# Mutating a nanobody against a Nitrosospira helix-turn-helix protein

A tryptophan on one helix was the landmark of this site, its broad indole ring offering both a flat surface and a hydrogen-bond donor. It belonged to the target, a helix-turn-helix protein from Nitrosospira multiformis, and the binder was a nanobody (VHH). All structures and binding outcomes here were computed, and none was measured.

Target, possibly one domain of the protein: MFGNGVRKVMVTVEQYRQLCAEWRGDAAEFSWLVQHGDIAGVSQRAIAAEFEFAPSTVSRWAAGEALPHRRVQKLVVGALEKKARRLEQACASAFLPVKKEVDAAQSRPRA

Starting nanobody: QVQLQESGGGLVQAGGSLRLSCAASGNTSRIFEMGWYRQAPGKEREFVAAILKRGIADYADSVKGRFTISRDNAKNTVYLQMNSLKPEDTAVYYCASNGGSYWGQGTQVTVSS

In silico complex, binder last:
């Protein structure tokens, strides 16, 4: 549960992972991704702890008030992508309740 | 440094349609997300819809299937097509960028029974 009754914009975990994977250094997108890391289960405090920054520093990134060096931006987005991918994979495992039939459907019937 | 200008509000009967527009100006390179929030009298401001620069859109459950958000990146303008309007959609609609970093002044939408 996130937010105090005020709903923020939400995308799927898969969409979030794709945004991370396709990020090409856009500063506004970097800030947006940090601001919405809760979609991947990653708080701004967790980012701060992982990369050894003050929480206020990361909150300023999310607000678009400051940016870290480009190399740090890449590391942060990469970490967000990995966490989103892990969460996406956990959800996908829950969506394969008929593994026998899924395997048959995935064998080369398409063309 | 970003200015948001809403337009398209008005009075409409239940079941009707309206199309809201929001044009962004100024330092629009700082914008990734644009969207709409609304506030009815005596209620807190609530999320309606938002769209990312790359086209992904999200909607509040109460408007899914009735409202469509779209975006013209070349014009830095976002649109909200509101169909099948209900009296409970009556509110001031605010354009916002990046989840509320910048706000427009709002446009009134009134849906009469």
């Amino acid at each position: 549960m996130f937010g105090n009754g005020v709903r923020k914009v939400m995308v799927t975990v898969e969409q979030y992972r794709q945004l991370c994977a396709e990020w090409r250094g856009d500063a506004a997108e970097f800030s947006w991704l940090v601001q919405h890391g809760d979609i991947a289960g990653v708080s701004q405090r967790a980012i701060a702890a992982e990369f050894e920054f003050a929480p206020s520093t990361v909150s300023r990134w999310a607000a678009g008030e400051a940016l870290p060096h480009r190399r740090v931006q890449k590391l942060v987005v990469g970490a967000l992508e990995k966490k989103a991918r892990r969460l996406e994979q956990a959800c996908a495992s829950a969506f394969l309740p008929v593994k026998k039939e899924v395997d048959a459907a995935q064998s080369r019937p398409r063309a | 440094q970003v200015q948001l200008q809403e337009s398209g509000g008005g009075l409409v009967q239940a079941g009707g349609s309206l199309r809201l527009s929001c044009a962004a100006s100024g330092n629009t390179s700082r914008i990734f997300e644009m969207g709409w929030y609304r506030q009815a009298p005596g209620k807190e401001r609530e999320f309606v819809a938002a769209i990312l620069k790359r086209g992904i859109a999200d909607y509040a459950d109460s408007v899914k299937g009735r409202f469509t958000i779209s975006r013209d990146n070349a014009k830095n303008t976002v649109y909200l097509q509101m169909n099948s309007l209900k009296p409970e959609d009556t509110a001031v609609y605010y354009c916002a960028s990046n989840g509320g970093s910048y706000w427009g002044q709002g446009t009134q939408v009134t849906v009469s029974s």

That tryptophan was target Trp32, and the site also took in nearby helical residues and a loop near the target's N-terminus. Numbering ran sequentially along each chain, without an antibody scheme. Every mutation was in the binder, and each trial was built on and compared with the template, meaning the best design up to that point.

## Trial 1: p.Gly99Asn, p.Ser101Asp

For p.Gly99Asn with p.Ser101Asp, predicted binding was lower, and the starting design remained the template. In CDR3, Gly99 had only grazed target Lys8, whereas Asn99 rested against it and hydrogen-bonded to target His36. Position 101 made no lasting contact as either serine or aspartate. These contacts did not explain the decline.

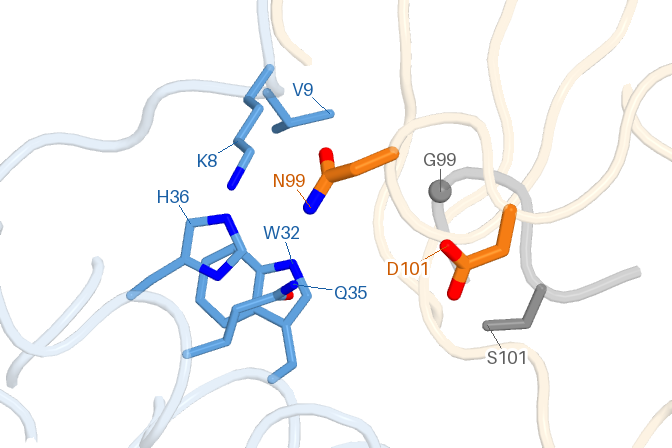
Mutations p.Gly99Asn and p.Ser101Asp, with old side chains in gray, new ones in orange, and target residues including Lys8, Gln35 and His36 in blue. Dashes in these pictures mark polar contacts in a single prediction; the text counts only contacts that most of the models share.

## Trial 2: p.Ser29Tyr, p.Phe32Leu, p.Asn98Ser

Per the model, binding after p.Ser29Tyr, p.Phe32Leu and p.Asn98Ser moved sharply downward, so none was kept. Binder Phe32, in CDR1, had lain against target Ala28, Glu29 and Trp32, while binder Ser29 and Asn98 were marginal contacts. The variant could not be placed reliably. Losing the flat ring was a plausible cause, though it was not tested alone.

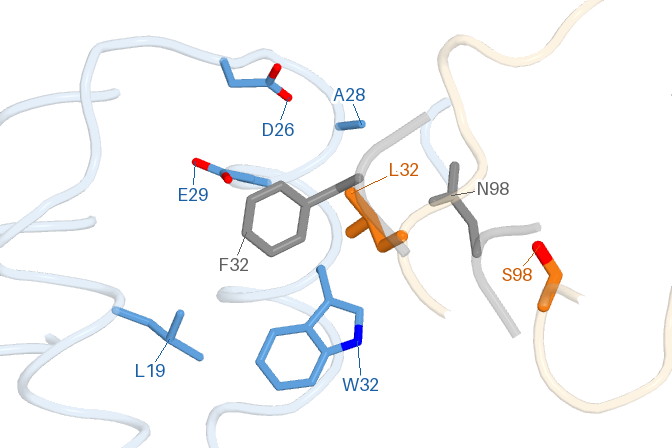
Mutations p.Phe32Leu and p.Asn98Ser, shown with target Ala28, Glu29 and Trp32.

## Trial 3: p.Phe32Ile, p.Leu52Phe, p.Asp58Glu

With the template as baseline, p.Phe32Ile, p.Leu52Phe and p.Asp58Glu greatly lowered predicted affinity and were dropped. Binder Phe32 and CDR2's Leu52 had both touched target Trp32. Binder Asp58, also in CDR2, had formed a salt bridge with target Arg7, met Val9 and hydrogen-bonded to the Met10 backbone. No trustworthy complex emerged, perhaps because each replacement kept the general chemistry but altered shape or reach.

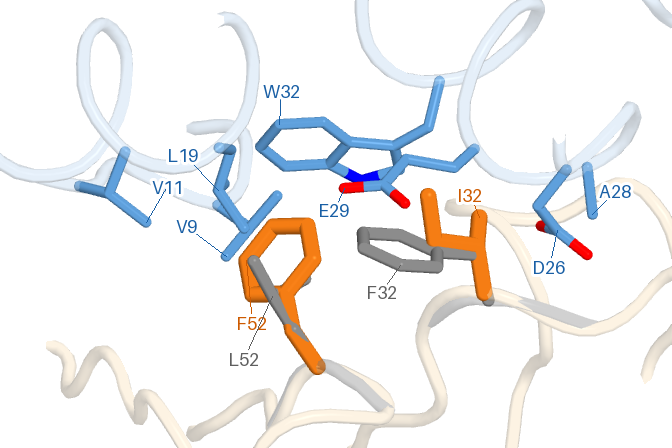
Mutations p.Phe32Ile and p.Leu52Phe laid onto the template's pose, with target Leu19, Glu29 and Trp32.

## Trial 4: p.Arg30Lys, p.Phe32Tyr, p.Leu52Met

The variant with p.Arg30Lys, p.Phe32Tyr and p.Leu52Met showed a large predicted affinity loss and was set aside. Binder Arg30 had hydrogen-bonded to the backbone of target Gly64, and the other two positions had bordered target Trp32. The binding mode became uncertain even though tyrosine preserved the ring, so an aromatic at binder position 32 was not sufficient in this combination.

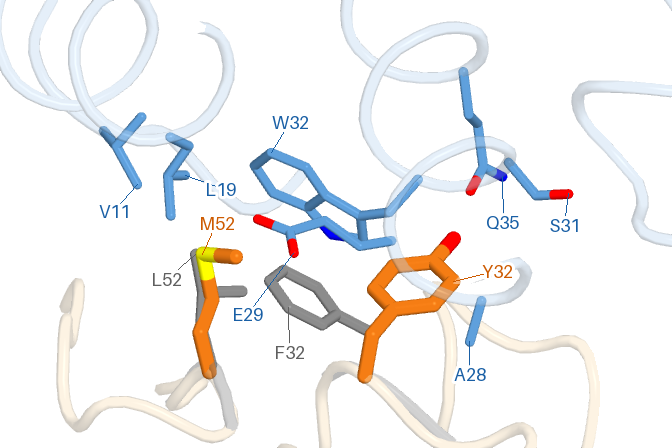
Mutations p.Phe32Tyr and p.Leu52Met laid onto the template's pose, with target Ala28, Glu29 and Trp32.

## Trial 5: p.Ile31Ser, p.Phe32Leu, p.Asp58Tyr

For p.Ile31Ser, p.Phe32Leu and p.Asp58Tyr, modelled binding was far lower, leaving the template unchanged. Binder Ile31 had merely brushed target Ala28. The other mutations removed the phenyl ring beside target Trp32 and the acid paired with target Arg7, and either could have left this variant without a credible placement.

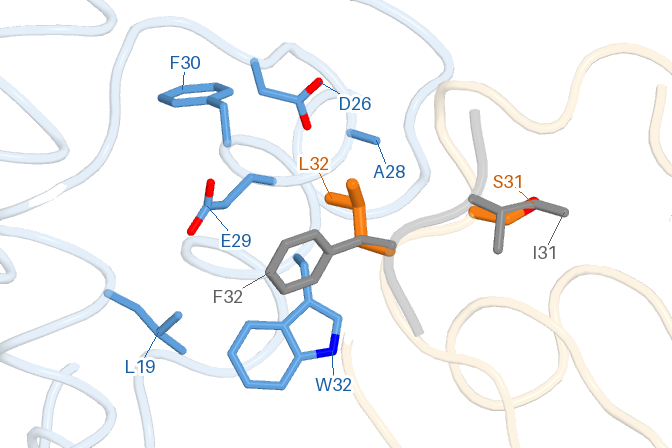
Mutations p.Phe32Leu and p.Ile31Ser laid onto the template's pose, with target Ala28, Glu29 and Trp32.

## Trial 6: p.Glu33Phe, p.Asn98Gln

Predicted binding after p.Glu33Phe and p.Asn98Gln moved downward, and neither was retained. Glu33, in CDR1, had touched target Val9 and hydrogen-bonded to target Trp32. In a different pose, Phe33 nestled against target Val11, Leu19 and Trp32, while binder position 98 exchanged a faint contact with target Gln35 for one with Trp32. The added nonpolar contact apparently did not repay the lost hydrogen bond and rearrangement.

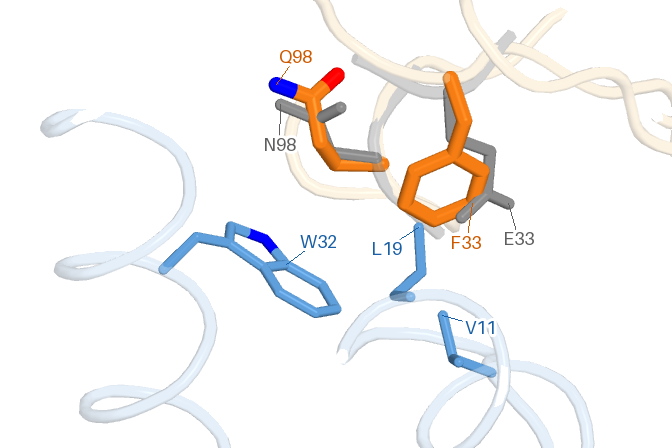
Mutations p.Glu33Phe and p.Asn98Gln, with the old binder laid onto the new pose beside target Val11, Leu19 and Trp32.

## Trial 7: p.Phe32Lys, p.Ile56Tyr, p.Asn98Thr

Against the template, p.Phe32Lys, p.Ile56Tyr and p.Asn98Thr cut predicted affinity steeply and were discarded. Ile56, in CDR2, had sat against target Gln15 and Leu19. Tyrosine added bulk there while lysine put a charge in place of binder Phe32, so both patches may have fitted poorly. No dependable structure was available to check.

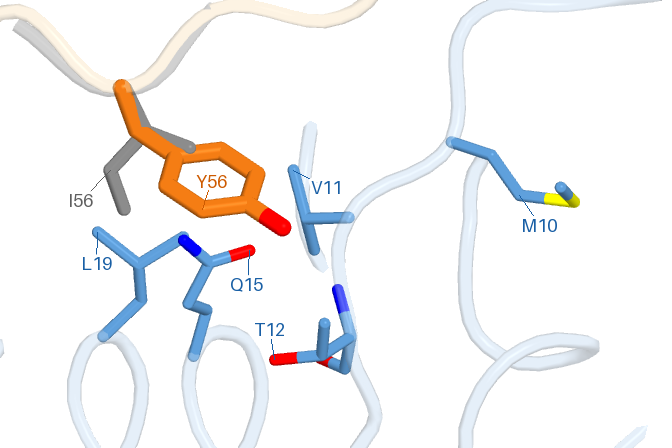
Mutation p.Ile56Tyr laid onto the template's pose, with target Val11, Gln15 and Leu19.

## Trial 8: p.Phe32Asp, p.Arg54Lys, p.Gly99Asn

Combining p.Phe32Asp, p.Arg54Lys and p.Gly99Asn gave a large predicted loss, and the template stood. Arg54, in CDR2, had formed salt bridges with target Glu22 and Glu29 and hydrogen bonds to the Leu19 and Glu22 backbones. Lysine kept the charge without arginine's forked set of donors, and binder Asp32 risked repelling target Glu29. Both explanations remained inferences, since the complex was too uncertain to read.

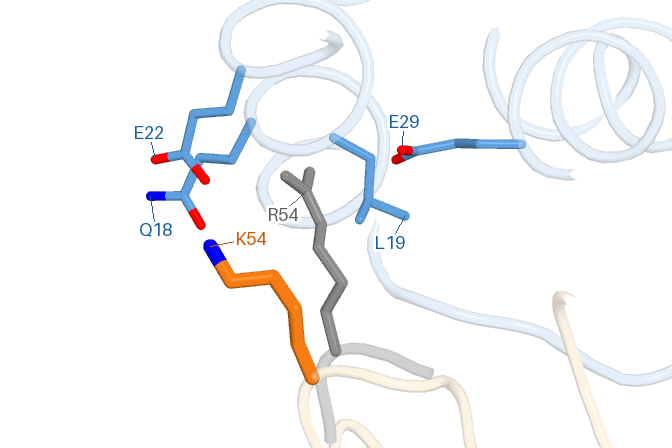
Mutation p.Arg54Lys laid onto the template's pose, with target Leu19, Glu22 and Glu29.

## Trial 9: p.Phe32His, p.Leu52Met, p.Tyr59Phe

For p.Phe32His, p.Leu52Met and p.Tyr59Phe, computed binding was much lower, and all were left behind. Binder Tyr59 had only skimmed target Arg7, so suspicion fell on the pair around target Trp32. A smaller, polar ring and a flexible methionine may have cradled that indole less well, but no convincing arrangement was found.

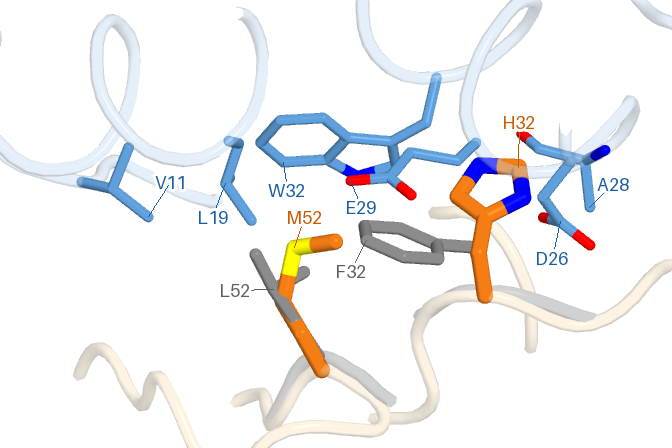
Mutations p.Phe32His and p.Leu52Met laid onto the template's pose, with target Ala28, Glu29 and Trp32.

## Trial 10: p.Arg30Ser, p.Asp58Trp, p.Gly99Asp

Per the model, binding after p.Arg30Ser, p.Asp58Trp and p.Gly99Asp moved upward, and this variant became the template. Binder Trp58 gave up the salt bridge to target Arg7 but stretched along Val9, Met10 and Val11 and hydrogen-bonded to the Lys8 backbone. Binder Asp99 reached target Arg7 and hydrogen-bonded to Gln35 and His36, where glycine had offered almost nothing. Binder Ser30 lost the bond to target Gly64 and just grazed Ala28.

The pose shifted, bringing binder Trp103 against target Phe2 and separating binder Glu33 and Ala50 from target Val9, and binder Phe47 from target Arg7. Broader coverage of the nonpolar loop residues and the new CDR3 bonds probably outweighed these losses, though no mutation could be credited alone.

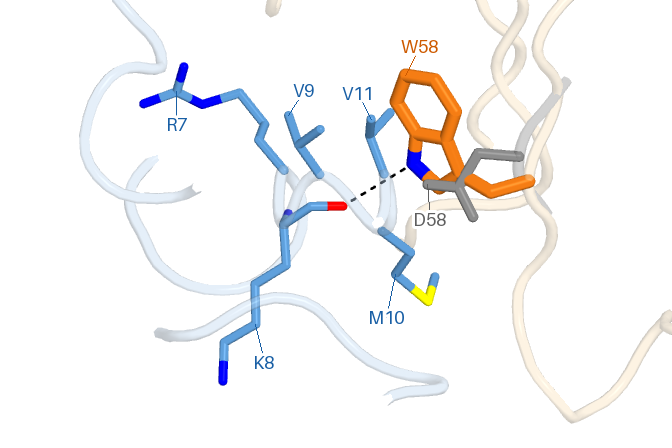
Mutation p.Asp58Trp, shown with the target loop from Arg7 to Val11.

## Trial 11: p.Trp58Arg, p.Ser101Lys

With that template as baseline, p.Trp58Arg and p.Ser101Lys raised predicted affinity, and both were carried forward. Binder Arg58 still lay along target Val9, Met10 and Val11, now hydrogen-bonding to the backbone of Val9 instead of Lys8. Its long chain seemed able to stand in for the indole, despite bringing a positive charge near target Lys8. Binder Lys101 reached the backbone of target Ala63, where serine had held no steady contact.

Binder Phe47 also met target Lys8 and Val9, and binder Leu52 met target Leu19, while the contact with target Phe2 disappeared. Either mutation, or both, could have produced the gain.

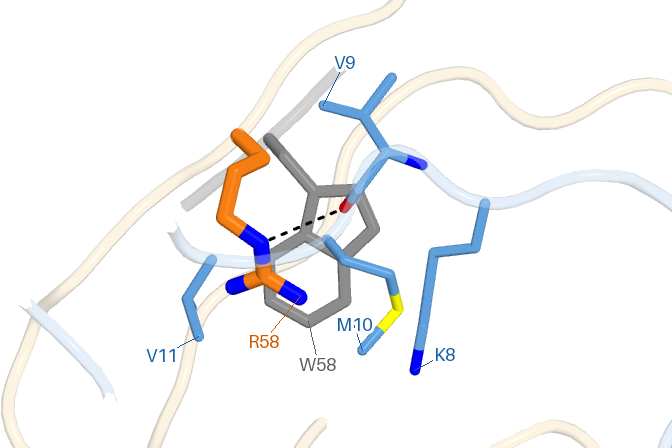
Mutation p.Trp58Arg, shown with target Lys8, Val9, Met10 and Val11.

## Trial 12: p.Arg54Asn, p.Ile56His

The p.Arg54Asn and p.Ile56His variant showed a heavy predicted loss and was not adopted. Short, neutral asparagine could not reproduce binder Arg54's salt bridges to target Glu22 and Glu29, and histidine put a polar ring where isoleucine had met target Gln15 and Leu19. Disrupting this helix-facing part of CDR2 likely explained why no reliable complex formed in the model.

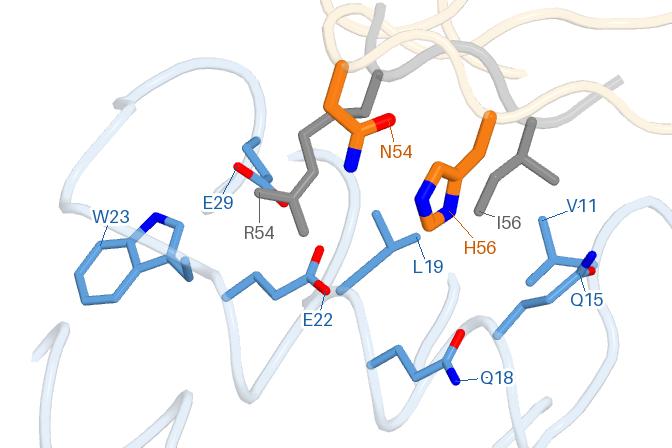
Mutations p.Arg54Asn and p.Ile56His, shown with target Gln15, Leu19, Glu22 and Glu29.

## Trial 13: p.Leu52Pro, p.Arg58Gly

For p.Leu52Pro with p.Arg58Gly, predicted binding was far lower, so the template was kept. Binder Leu52 had spanned target Leu19 and Trp32, and glycine removed the side chain covering target Val9 through Val11. Proline and glycine may also have disturbed the CDR2 backbone, though the doubtful placement left that open.

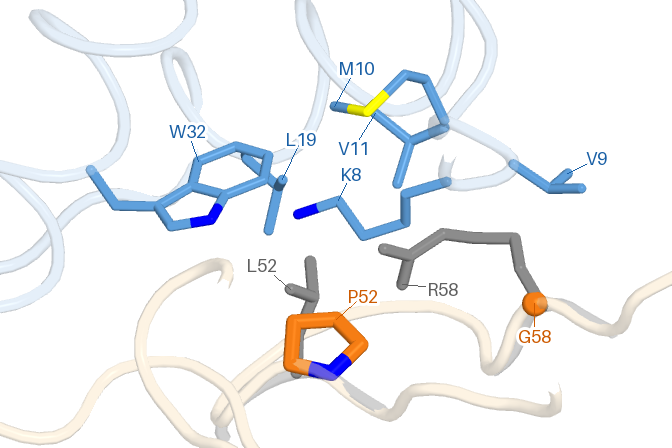
Mutations p.Arg58Gly and p.Leu52Pro laid onto the template's pose, with target Val9, Val11, Leu19 and Trp32.

## Trial 14: p.Phe32Leu, p.Lys53Ile, p.Ile56Arg

Modelled binding after p.Phe32Leu, p.Lys53Ile and p.Ile56Arg moved steeply downward, and none survived. Lys53, in CDR2, had paired with target Asp26, which isoleucine could not do. The variant also lost the ring beside target Trp32 and introduced a charge at the position facing target Leu19. With no believable structure, these costs could not be separated.

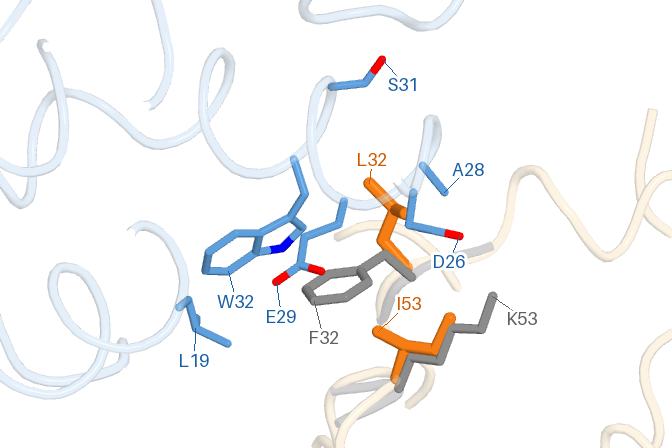
Mutations p.Phe32Leu and p.Lys53Ile laid onto the template's pose, with target Asp26, Glu29 and Trp32.

## Trial 15: p.Arg58Asp, p.Asp99Asn

Relative to the template, p.Arg58Asp and p.Asp99Asn greatly reduced predicted affinity and were dropped. Binder Asp58 recovered its salt bridge to target Arg7 and its bond to the Met10 backbone, but no longer reached Val11. Binder Asn99 kept the bond to target Gln35 while losing Asp99's bond to His36 and salt bridge to Lys8.

As the pose shifted, binder Tyr37 and Phe47 engaged target Arg7, Phe47 left target Lys8, and binder Glu33 lost its links to target Lys8 and Trp32. Trading the network around target Lys8 for one around Arg7 looked unfavorable.

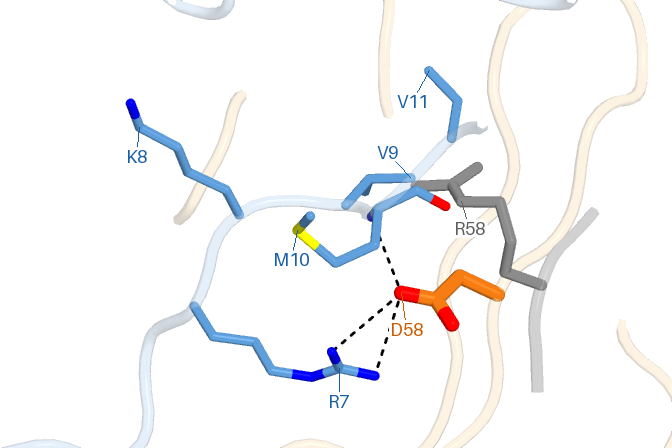
Mutation p.Arg58Asp, shown with target Arg7, Lys8, Val9, Met10 and Val11.

## Trial 16: p.Arg58Asp, p.Asp99Gly

Pairing p.Arg58Asp with p.Asp99Gly gave a predicted affinity loss, and the template held. Binder Asp58 again bridged to target Arg7, while Gly99 made no persistent contact. Several starting contacts returned, but binder Glu33 and Phe47 let go of target Lys8, and binder Leu52 left target Leu19.

The decline was smaller than in trial 15, which differed only at binder position 99. Beside Asp58, glycine therefore appeared preferable to asparagine, perhaps because it let binder Glu33 keep its bond to target Trp32.

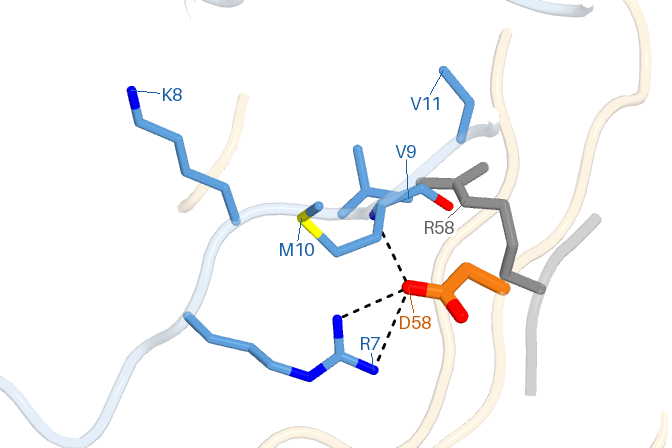
Mutation p.Arg58Asp, shown with the target loop from Arg7 to Val11.

## Trial 17: p.Lys53Arg, p.Arg58Asp, p.Asp99Glu

For p.Lys53Arg, p.Arg58Asp and p.Asp99Glu, predicted binding was much lower, and nothing was carried forward. Binder Arg53 preserved the salt bridge to target Asp26, and Asp58 once more paired with target Arg7. Binder Glu99 still bonded to target Gln35 and His36 but touched Lys8 without a salt bridge. The pose shifted and binder Glu33 lost target Lys8 and Trp32, suggesting that retaining a negative charge was not enough without the geometry.

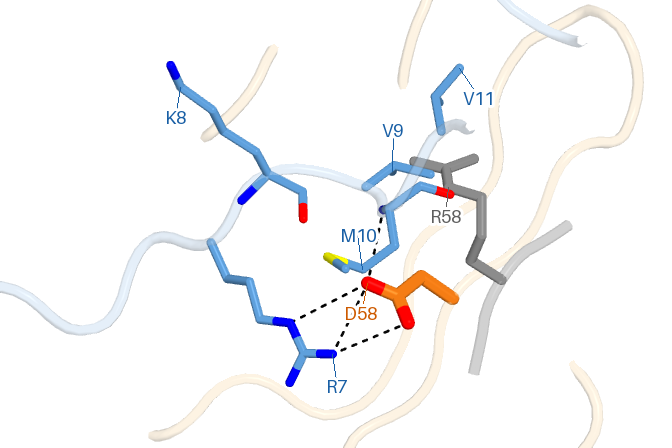
Mutation p.Arg58Asp, shown with target Arg7, Lys8, Val9, Met10 and Val11.

## Trial 18: p.Phe32Leu, p.Ala50Arg, p.Asp99Gln

Per the model, binding after p.Phe32Leu, p.Ala50Arg and p.Asp99Gln fell sharply, so the template stayed. Binder Ala50 had been at the edge of contact with target Lys8. Arginine there, with neutral glutamine replacing binder Asp99, plausibly made the surroundings of that lysine too positive. However, binder Phe32 was also gone, and the variant could not be positioned with confidence.

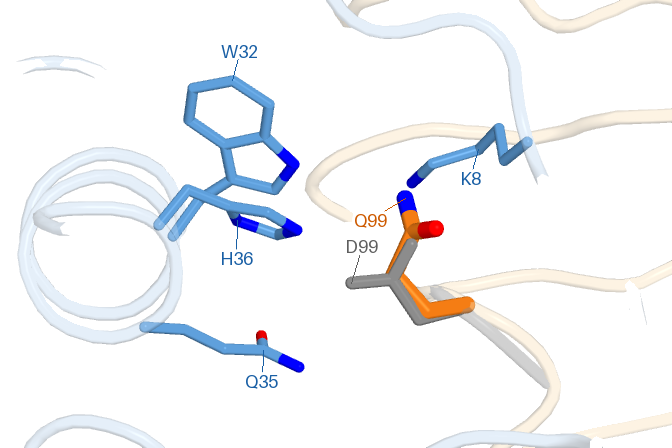
Mutation p.Asp99Gln laid onto the template's pose, with target Lys8, Gln35 and His36.

## Trial 19: p.Ser30Trp, p.Arg58Phe

With the template as baseline, p.Ser30Trp and p.Arg58Phe greatly lowered predicted affinity and were discarded. Binder Trp30 found target Ala27 and Leu67. Binder Phe58 kept target Met10 and Val11 but lost Val9, and unlike tryptophan or arginine, its side chain had no hydrogen-bond donor. The pose shifted, detaching binder Glu33, Phe47 and Asp99 from target Lys8. Either mutation might have driven that movement.

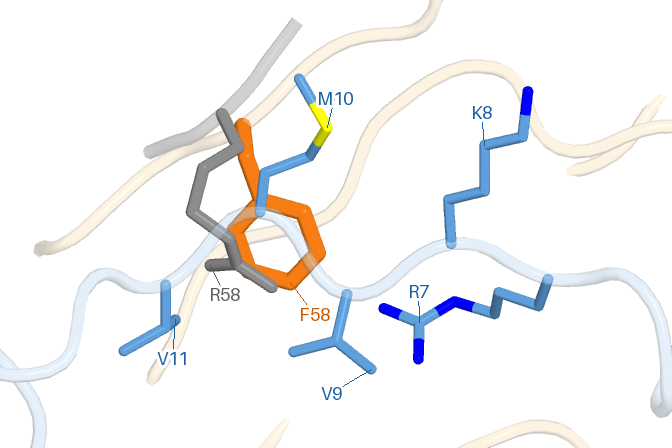
Mutation p.Arg58Phe, shown with the target loop from Arg7 to Val11.

## The final design and what the predictions favored

The best design came from trial 11 and differed from the start by p.Arg30Ser, p.Asp58Arg, p.Gly99Asp and p.Ser101Lys. It was predicted to bind far better than the starting nanobody, with a confidently modelled interface.

Final nanobody: QVQLQESGGGLVQAGGSLRLSCAASGNTSSIFEMGWYRQAPGKEREFVAAILKRGIARYADSVKGRFTISRDNAKNTVYLQMNSLKPEDTAVYYCASNDGKYWGQGTQVTVSS

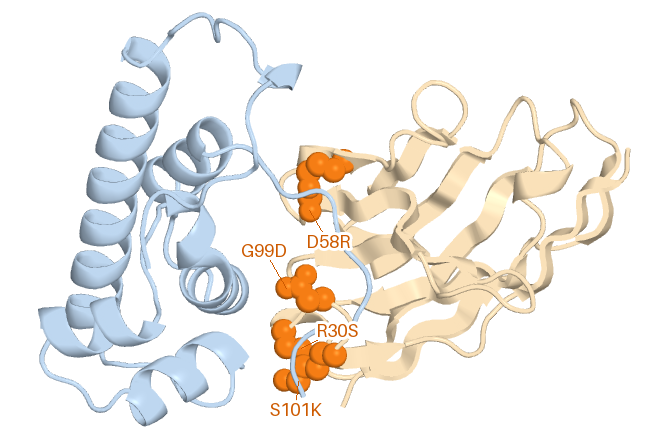
The whole final complex, with the target in pale blue, the binder in pale orange and side chains that differ from the start as orange spheres.

On the target's helices, the predictions favored surrounding Trp32 with binder Phe32, Leu52 and a hydrogen-bonding Glu33, and covering Leu19 with the aliphatic Leu52 and Ile56. The target's acids were best met by positive side chains, binder Arg54 for Glu22 and Glu29 and binder Lys53 for Asp26. Every variant replacing binder Phe32, Leu52, Arg54 or Ile56 lost its reliable placement, although each carried other mutations too.

On the target's N-terminal loop, they favored a long side chain at binder position 58 that covered target Val9 through Val11 and donated a backbone hydrogen bond, as arginine and tryptophan did. Target Lys8 was best served by binder Glu33 and Asp99, with framework Phe47 alongside and Tyr37 against target Val6. Binder Asp99 also tied in target Gln35 and His36, and binder Lys101 reached the backbone of target Ala63.

The modelled results argued against reshaping the cradle around target Trp32, neutralizing or lengthening binder Asp99, and giving up target Lys8 to regain a salt bridge with Arg7. New nonpolar contacts did not compensate in variants where the polar links to target Lys8 or Trp32 came apart.